A methionine on a helix of the target, an acyl carrier protein from uncultured Acetatifactor sp., lay at the center of this binding site, with acidic residues scattered around it. The binder was a nanobody of 121 residues. Everything said here about structures and binding comes from computed predictions, not measurements.

Target sequence: MKADDVCSKVIEILDAYMEGVEWDSIGHDAGLAEQGMDSMTFIQVVVDIEAQFDIEIPDEYLLAEKMGTIGRIVDVVCGLLDGSI

Starting nanobody: QVQLQESGGGLVQAGGSLRLSCAASGTTLSGNVSGWYRQAPGKEREFVAAILSRGRTLYADSVKGRFTISRDNAKNTVYLQMNSLKPEDTAVYYCAVNEPKPGTRRPTRYWGQGTQVTVSS

The predicted pose of the binder on its target:
């Protein structure tokens, strides 16, 4: 699956949980916590990502420093899908 | 209607332990993400721990290794075991659950009333 396709699906999931975010206007390195995502919402997003891509995200990645931006989430998902992580 | 009732707070000396309980009604904890937040006087409410629907757990760095979250699905209750307590852990502890809304994935967050934990030096 190409990274652009992963990114589109990740944004779709985030949009379901985060009202009022202008996804076209924020950078993929912008912090999702600063956009209003708290820790329990982040956990819910992870559950949906695992189901969407049929993956299991290791516990060591369930941290804002590892998955706190769109870009980092896409990197983790792509890495799991291609086996590099 | 969803109701969350915390219990188990109190006064404890530094180094001591407490176990908090949160009994839920009007929702099923096993199907939802639930957890604990805390708020010290003059500070914002901060995340402490969460347990996912499938049982995975997540902790704030400040409590990792000292606190353990668990869930008893038969009692519809989530627990927070707090060991090696420090004065910095003094706060009101709130239980929370994310319940999905019908027709959307966006959950509704419900909160308990809070239970006071005071750790004396």
């Amino acid at each position: 699956m190409k990274a652009d396709d992963v990114c589109s699906k990740v944004i779709e999931i985030l949009d379901a949980y985060m009202e009022g975010v202008e996804w076209d206007s924020i950078g993929h390195d912008a912090g999702l916590a600063e956009q209003g995502m708290d820790s329990m919402t982040f956990i819910q997003v992870v559950v949906d990502i695992e189901a969407q891509f049929d993956i299991e995200i290791p516990d060591e990645y369930l941290l804002a420093e590892k998955m706190g931006t769109i870009g980092r989430i896409v990197d983790v998902v792509c890495g799991l899908l291609d086996g590099s992580i | 209607q969803v109701q969350l009732q915390e219990s188990g707070g109190g006064l404890v000396q530094a180094g001591g332990s407490l176990r908090l309980s949160c009994a839920a009604s009007g929702t099923t904890l096993s199907g939802n993400v639930s957890g604990w937040y805390r708020q010290a006087p003059g500070k914002e409410r901060e995340f402490v721990a969460a347990i996912l629907s499938r049982g995975r757990t997540l902790y704030a760095d400040s409590v990792k290794g000292r606190f353990t979250i668990s869930r008893d699905n038969a009692k519809n209750t989530v627990y927070l075991q707090m060991n090696s307590l420090k004065p910095e852990d003094t706060a009101v502890y709130y239980c929370a659950v994310n319940e999905p809304k019908p027709g959307t994935r966006r959950p509704t967050r419900y909160w308990g009333q809070g239970t006071q934990v005071t750790v004396s030096s």

Residues are numbered sequentially along each chain, not by an antibody scheme. That methionine was target M40, and the nanobody met it and its surroundings with all three CDR loops and part of its framework. Every substitution was made in the nanobody, on the parent sequence, meaning the best design up to that point.

## Trial 1: A96P and R105G

In CDR3, A96 rested against target M40, while R105 touched target A16 and formed a salt bridge with target D48. The predicted effect of A96P with R105G was neutral, and the parent stayed. The variant could not be placed reliably on the target, so the tie was weak evidence that either side chain was dispensable.

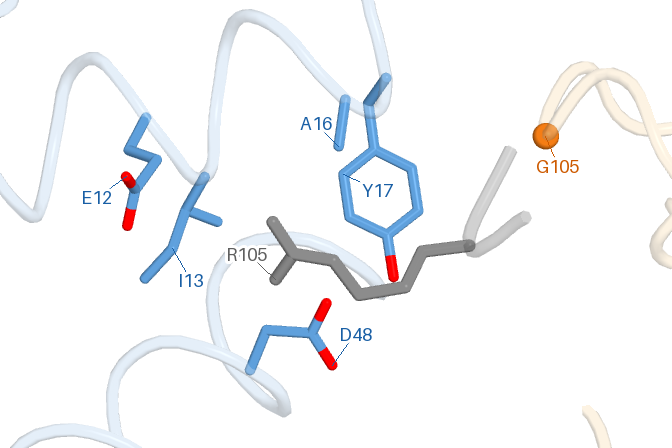
R105G near target A16 and D48, with the variant laid onto the parent's pose, the old side chain gray, the new one orange and target residues blue. Throughout, dashed lines are the polar contacts of just the one model drawn; some don't hold up in repeat predictions, and the text doesn't count them.

## Trial 2: L52I

L52 in CDR2 lay against the hydrophobic target residues I43 and V47. The L52I variant looked like a better binder in the model and became the parent. I52 kept only I43, but binder R56 now reached target L62 and binder N98 hydrogen-bonded to target Q44. The gain may have come from these neighbors settling differently, more than from isoleucine itself.

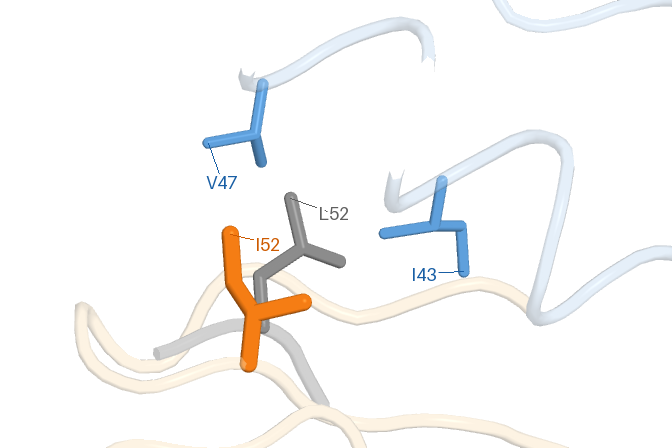
L52I beside target I43 and V47.

## Trial 3: R106A

R106 in CDR3 hydrogen-bonded to the backbone of target D15 and A16 and formed a salt bridge with target E19. Predicted binding after R106A was the same, and the parent was retained. Alanine touched target Y17, and binder Y37 gained a hydrogen bond to the target M40 backbone, while other contacts lapsed. The arginine's bonds probably added little, as is common where water competes for them.

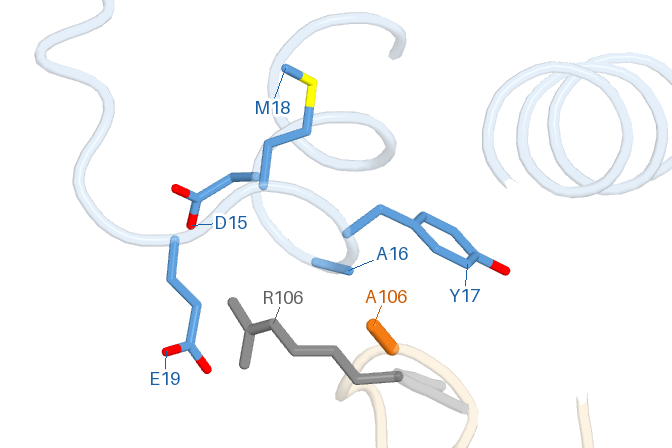
R106A near target D15, A16, Y17 and E19.

## Trial 4: S34N

S34 in CDR1 only grazed target M40. The computed effect of S34N was neutral, so serine stayed. Asparagine was just as marginal a contact, and binder R56 lost touch with target L62. Neither polar side chain seemed to contribute much.

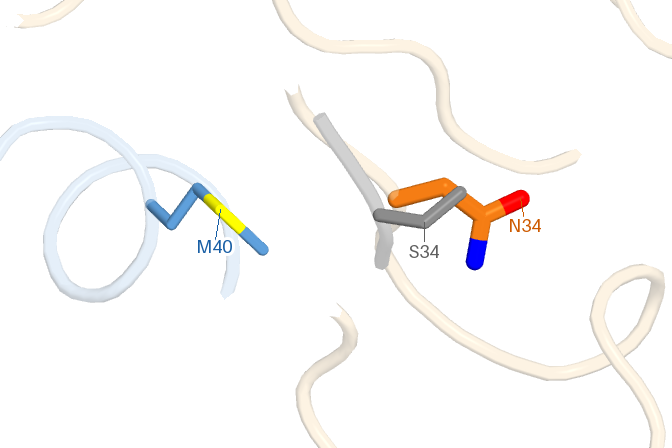
S34N near target M40.

## Trial 5: G35M and A50I

G35 in CDR1 and A50 in CDR2 each lightly brushed target M40. The variant with G35M and A50I looked like a far worse binder in the prediction and was dropped. No dependable pose emerged. The larger side chains may have filled space that M40 needed, though this trial could not separate their effects.

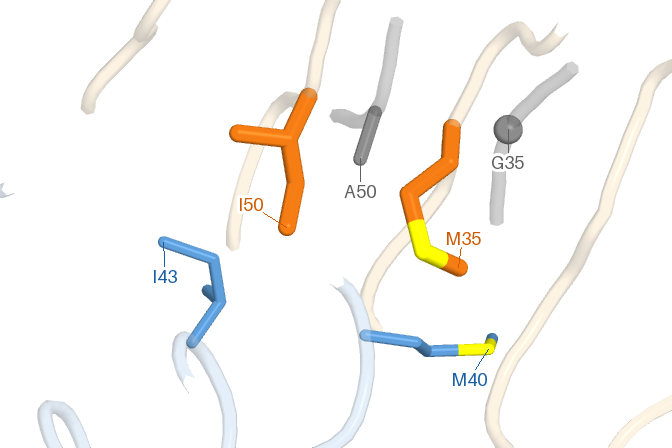
G35M and A50I near target M40 and I43.

## Trial 6: R56K and L58D

In CDR2, R56 formed salt bridges with target E50 and D59 and hydrogen-bonded to the target I57 backbone. Both it and L58 touched target L62. Modelled binding after R56K and L58D was weaker, and neither was kept. Lysine preserved the bonds to E50 and I57 but lost the D59 bridge, while aspartate sat against target I43. Poorer charge pairing, a carboxylate on a hydrophobic surface, or both could have been responsible.

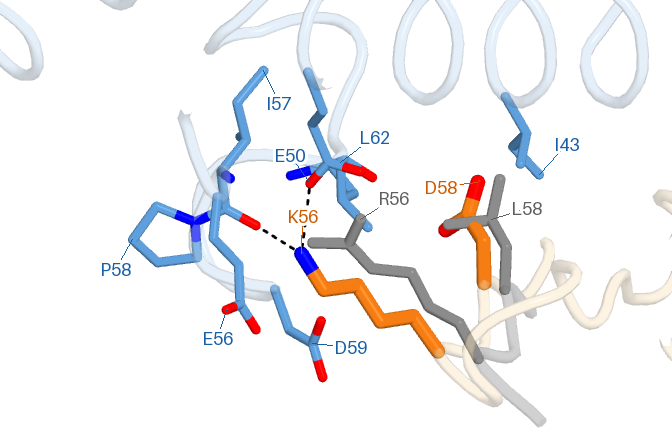
R56K and L58D among target I43, E50, I57, D59 and L62.

## Trial 7: G35N

G35, which skimmed target M40, was now changed alone. The predicted effect of G35N was strongly negative, and glycine remained. Again the binder found no reliable placement. Together with trial 5, this suggested that a side chain here crowds M40 or disturbs the nanobody's own structure.

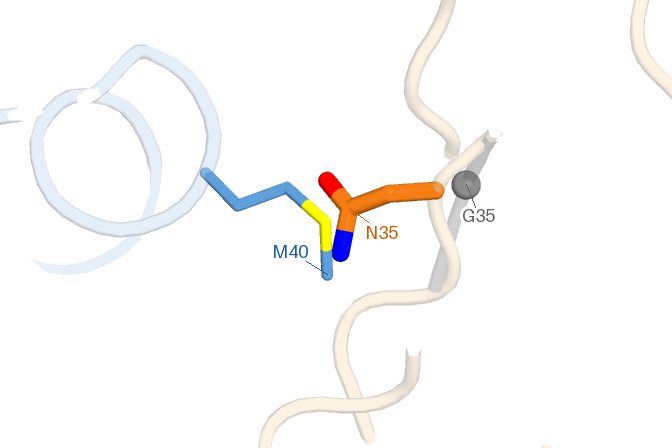
G35N near target M40, with the variant laid onto the parent's pose.

## Trial 8: R105K and R106T

R105 touched target A16 and Y17 and paired with target D48, while R106 bonded to target E19 and the nearby backbone. The variant with R105K and R106T was modelled as neither a better nor a worse binder, and was set aside. Lysine paired with target D15 instead, and the T106 backbone hydrogen-bonded to that of target A16. This stretch of CDR3 apparently had several comparable ways to meet the target.

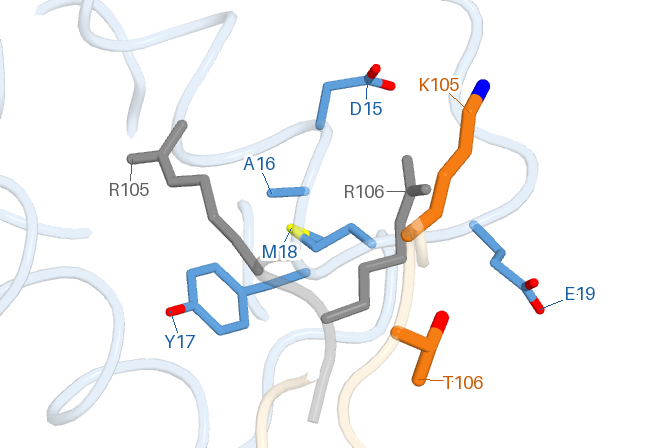
R105K and R106T near target D15, A16 and E19, with the parent laid onto the new pose.

## Trial 9: A50V

A50 made only glancing contact with target M40. Expected binding after A50V was unchanged, so alanine stayed. Valine brushed target M40 and I43 without settling firmly on either. There seemed to be room for a little more bulk, but no reward for it.

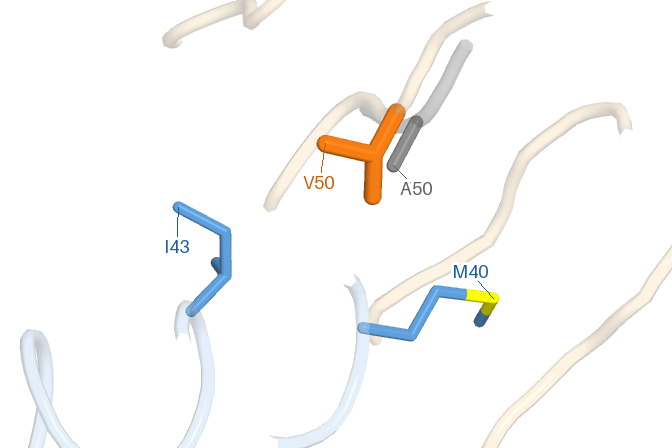
A50V near target M40 and I43.

## Trial 10: N98Y

N98 in CDR3 lay against target M40 and hydrogen-bonded to target Q44. The computed effect of N98Y was negative, and it was rejected. Tyrosine spread across target Y17, M40, T41 and Q44 and hydrogen-bonded to T41, but the Q44 bond disappeared and binder R105 traded target D48 for D15. The ring probably displaced a better arrangement, despite touching more of the target.

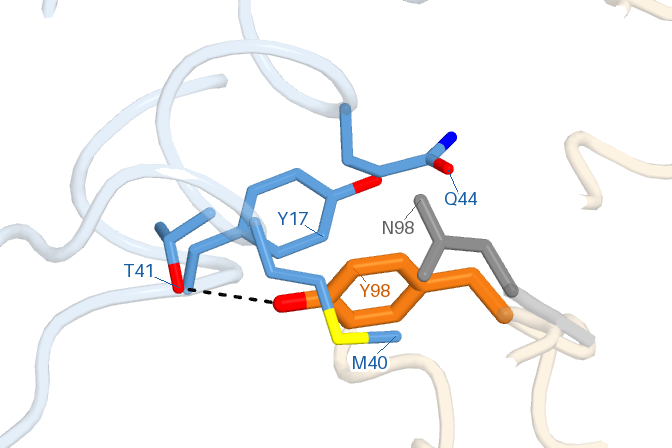
N98Y among target Y17, M40, T41 and Q44, with the parent laid onto the new pose.

## Trial 11: L58V

L58 rested on target L62. The L58V variant looked like a better binder in the prediction and became the parent. Valine reached target I43 and L63 as well as L62. In the binder framework, F47 gained contact with target M40 and I43, and Y37 hydrogen-bonded to the M40 backbone. A shorter hydrophobic side chain likely let this face sit closer, outweighing the lost bridge between binder R105 and target D48.

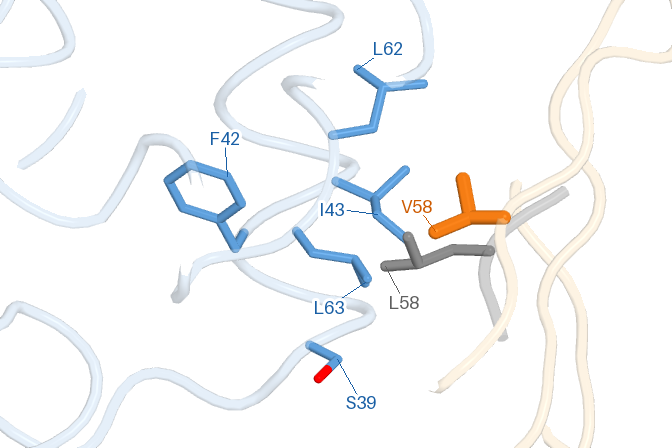
L58V beside target I43, L62 and L63.

## Trial 12: N98H and P107E

N98 now hydrogen-bonded to the target M40 backbone, and P107 lay against target Y17 and Q44. Predicted binding after N98H and P107E was weaker, so both were discarded. Histidine bonded to target T41 instead, as tyrosine had, and glutamate found no lasting partner. A ring at 98, the loss of proline's contacts, or added negative charge near an acidic target could each have contributed.

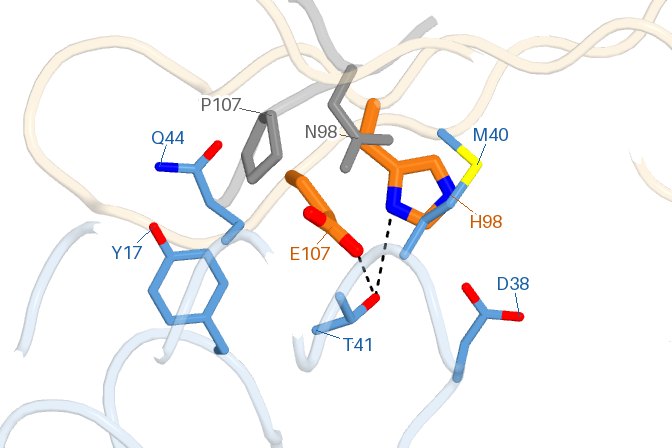
N98H and P107E near target Y17, M40, T41 and Q44.

## Trial 13: V33L and T57Y

V33 in CDR1 touched target M40 and I43, whereas T57 in CDR2 had no consistent contact. The modelled effect of V33L with T57Y was positive, and both were carried forward. Leucine extended to target Q44, tyrosine just grazed target D59, and binder R105 regained target D48. Fuller coverage of the helix by leucine was a plausible reason, but neither substitution was tested alone.

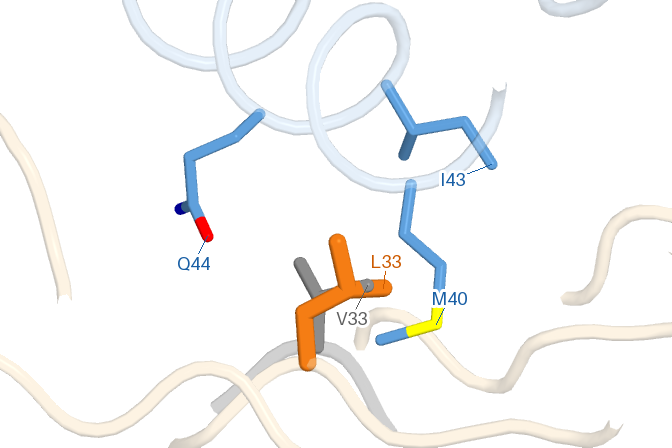
V33L against target M40, I43 and Q44.

## Trial 14: N98D and R106A

In this parent, N98 hydrogen-bonded to target Q44, and R106 touched target Y17 and bonded to its backbone. The variant with N98D and R106A was predicted to be neither a better nor a worse binder, and was not adopted. Aspartate only brushed target M40 and Q44, while alanine kept contact with Y17. Compact size may have mattered more at 98 than the hydrogen bond did.

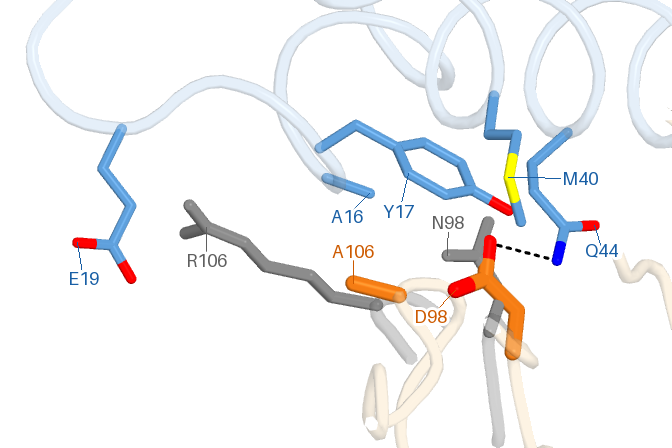
N98D and R106A near target Y17, M40 and Q44.

## Trial 15: L33N and A96L

L33 covered target M40, I43 and Q44, and A96 sat against M40. Computed binding after L33N and A96L was much weaker, and the parent stood. The model gave no trustworthy pose. A polar group on the hydrophobic patch, crowding of M40 by leucine, or both may have disrupted the interface.

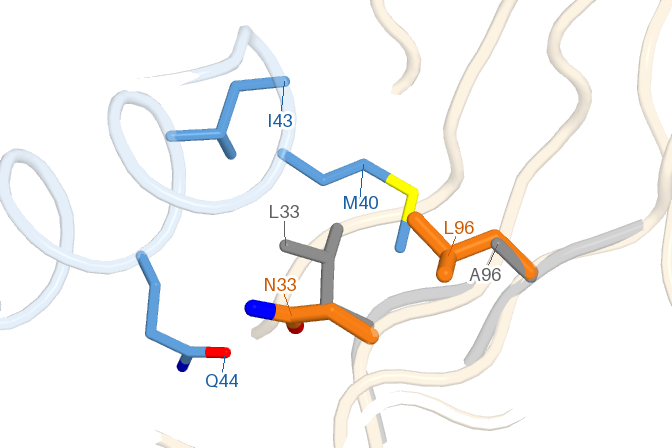
L33N and A96L near target M40, I43 and Q44, with the variant laid onto the parent's pose.

## Trial 16: A50S and I52V

A50 skimmed target M40 and I43, and I52 pressed against I43. The predicted effect of A50S with I52V was negative, and neither was kept. Both new residues had the same partners as before, so the contacts did not explain the loss. A hydroxyl beside nonpolar residues, or thinner coverage of I43, might have been the cost.

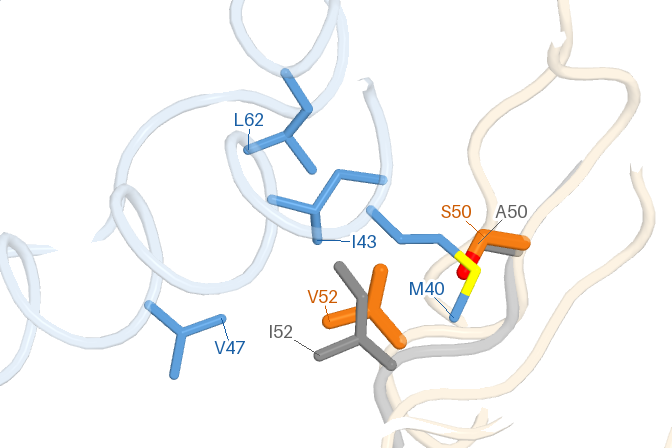
A50S and I52V near target M40, I43 and V47.

## Trial 17: P100R and R106A

P100 in CDR3 had no lasting contact, while R106 touched target Y17 and bonded to its backbone. The variant with P100R and R106A looked like a better binder in the model and became the parent. R100 hydrogen-bonded to Y17 and formed a salt bridge with target D48, as binder R105 shifted to target D15. Alanine lay against target A16 and Y17. R106A alone had been neutral in an earlier parent, so the new arginine was the likelier source of the gain.

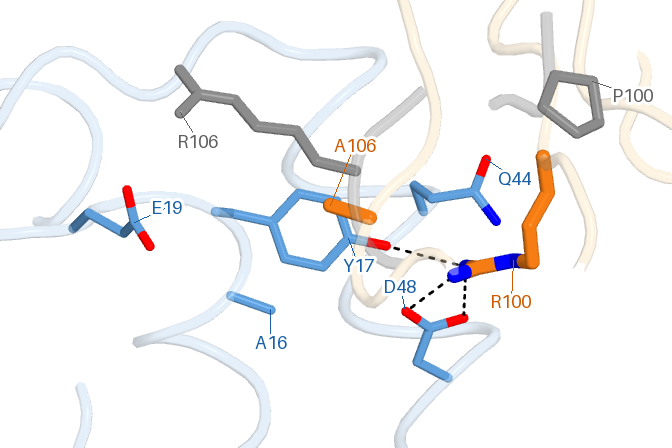
P100R and R106A near target A16, Y17 and D48.

## Trial 18: A50S and R100W

A50 lightly touched target M40 and I43, and R100 bonded to target Y17 and D48. Predicted binding after A50S and R100W was far weaker, and both were rejected. Serine kept the same faint contacts, but tryptophan merely grazed Y17 and had no charge to offer D48. Losing the arginine's bonds probably hurt, although A50S had also been part of the weaker variant in trial 16.

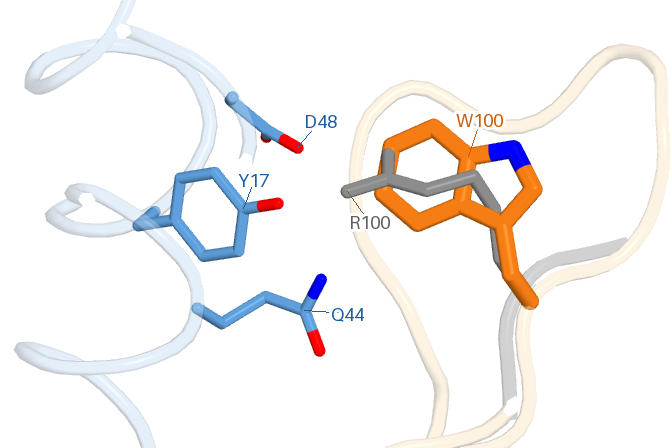
R100W near target Y17, Q44 and D48.

## Trial 19: I52L

I52 rested against target I43, and I52L restored the starting residue. Its computed effect was neutral, so isoleucine remained. Leucine likewise touched only I43. The advantage of isoleucine in trial 2 apparently depended on surroundings that had since changed.

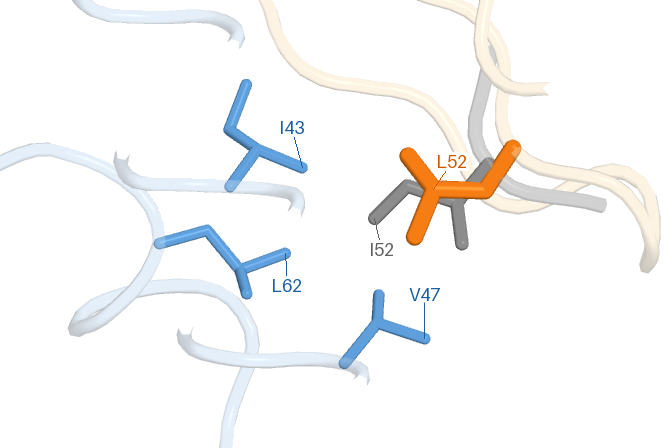
I52L near target I43, V47 and L62.

## The design and its target

The best design overall came from trial 17 and carried V33L, L52I, T57Y, L58V, P100R and R106A. It was predicted to bind far better than the starting nanobody, with a confidently modelled interface.

Final nanobody: QVQLQESGGGLVQAGGSLRLSCAASGTTLSGNLSGWYRQAPGKEREFVAAIISRGRYVYADSVKGRFTISRDNAKNTVYLQMNSLKPEDTAVYYCAVNERKPGTRAPTRYWGQGTQVTVSS

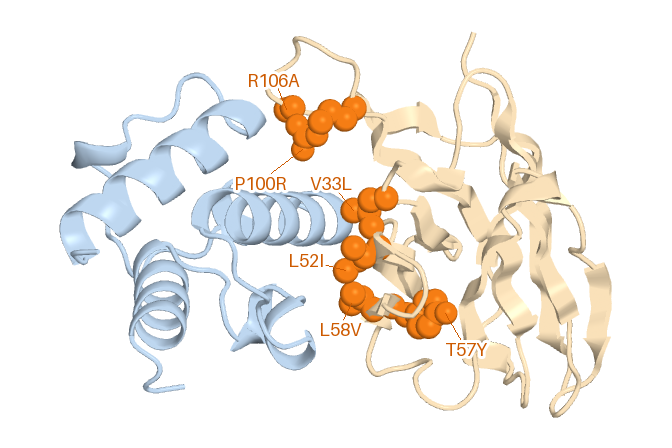
The final complex, with the target pale blue, the binder pale orange and side chains that differ from the start as orange spheres.

The predictions favored a close hydrophobic fit over target M40, I43, L62 and L63. On the binder, that meant leucine at 33, isoleucine or leucine at 52 and valine at 58, supported by framework Y37 and F47. Near M40 they favored small residues: glycine at 35, alanine or valine at 50, alanine at 96 and a compact polar side chain at 98.

Around that core, the favored design met the target's acids with arginines. Binder R56 paired with target E50 and D59, R100 with D48, R105 with D15 and R109 with D38, although R109 was never varied. Binder P107 covered target Y17 and Q44, while 106 needed no charge.

The clearest things to avoid, by these predictions, were replacing binder G35 and putting a ring at 98. Substitutions tested only in pairs also argued against polar residues at 33, 50 and 58, bulk at 96, glutamate at 107 and giving up the arginine at 56 or 100.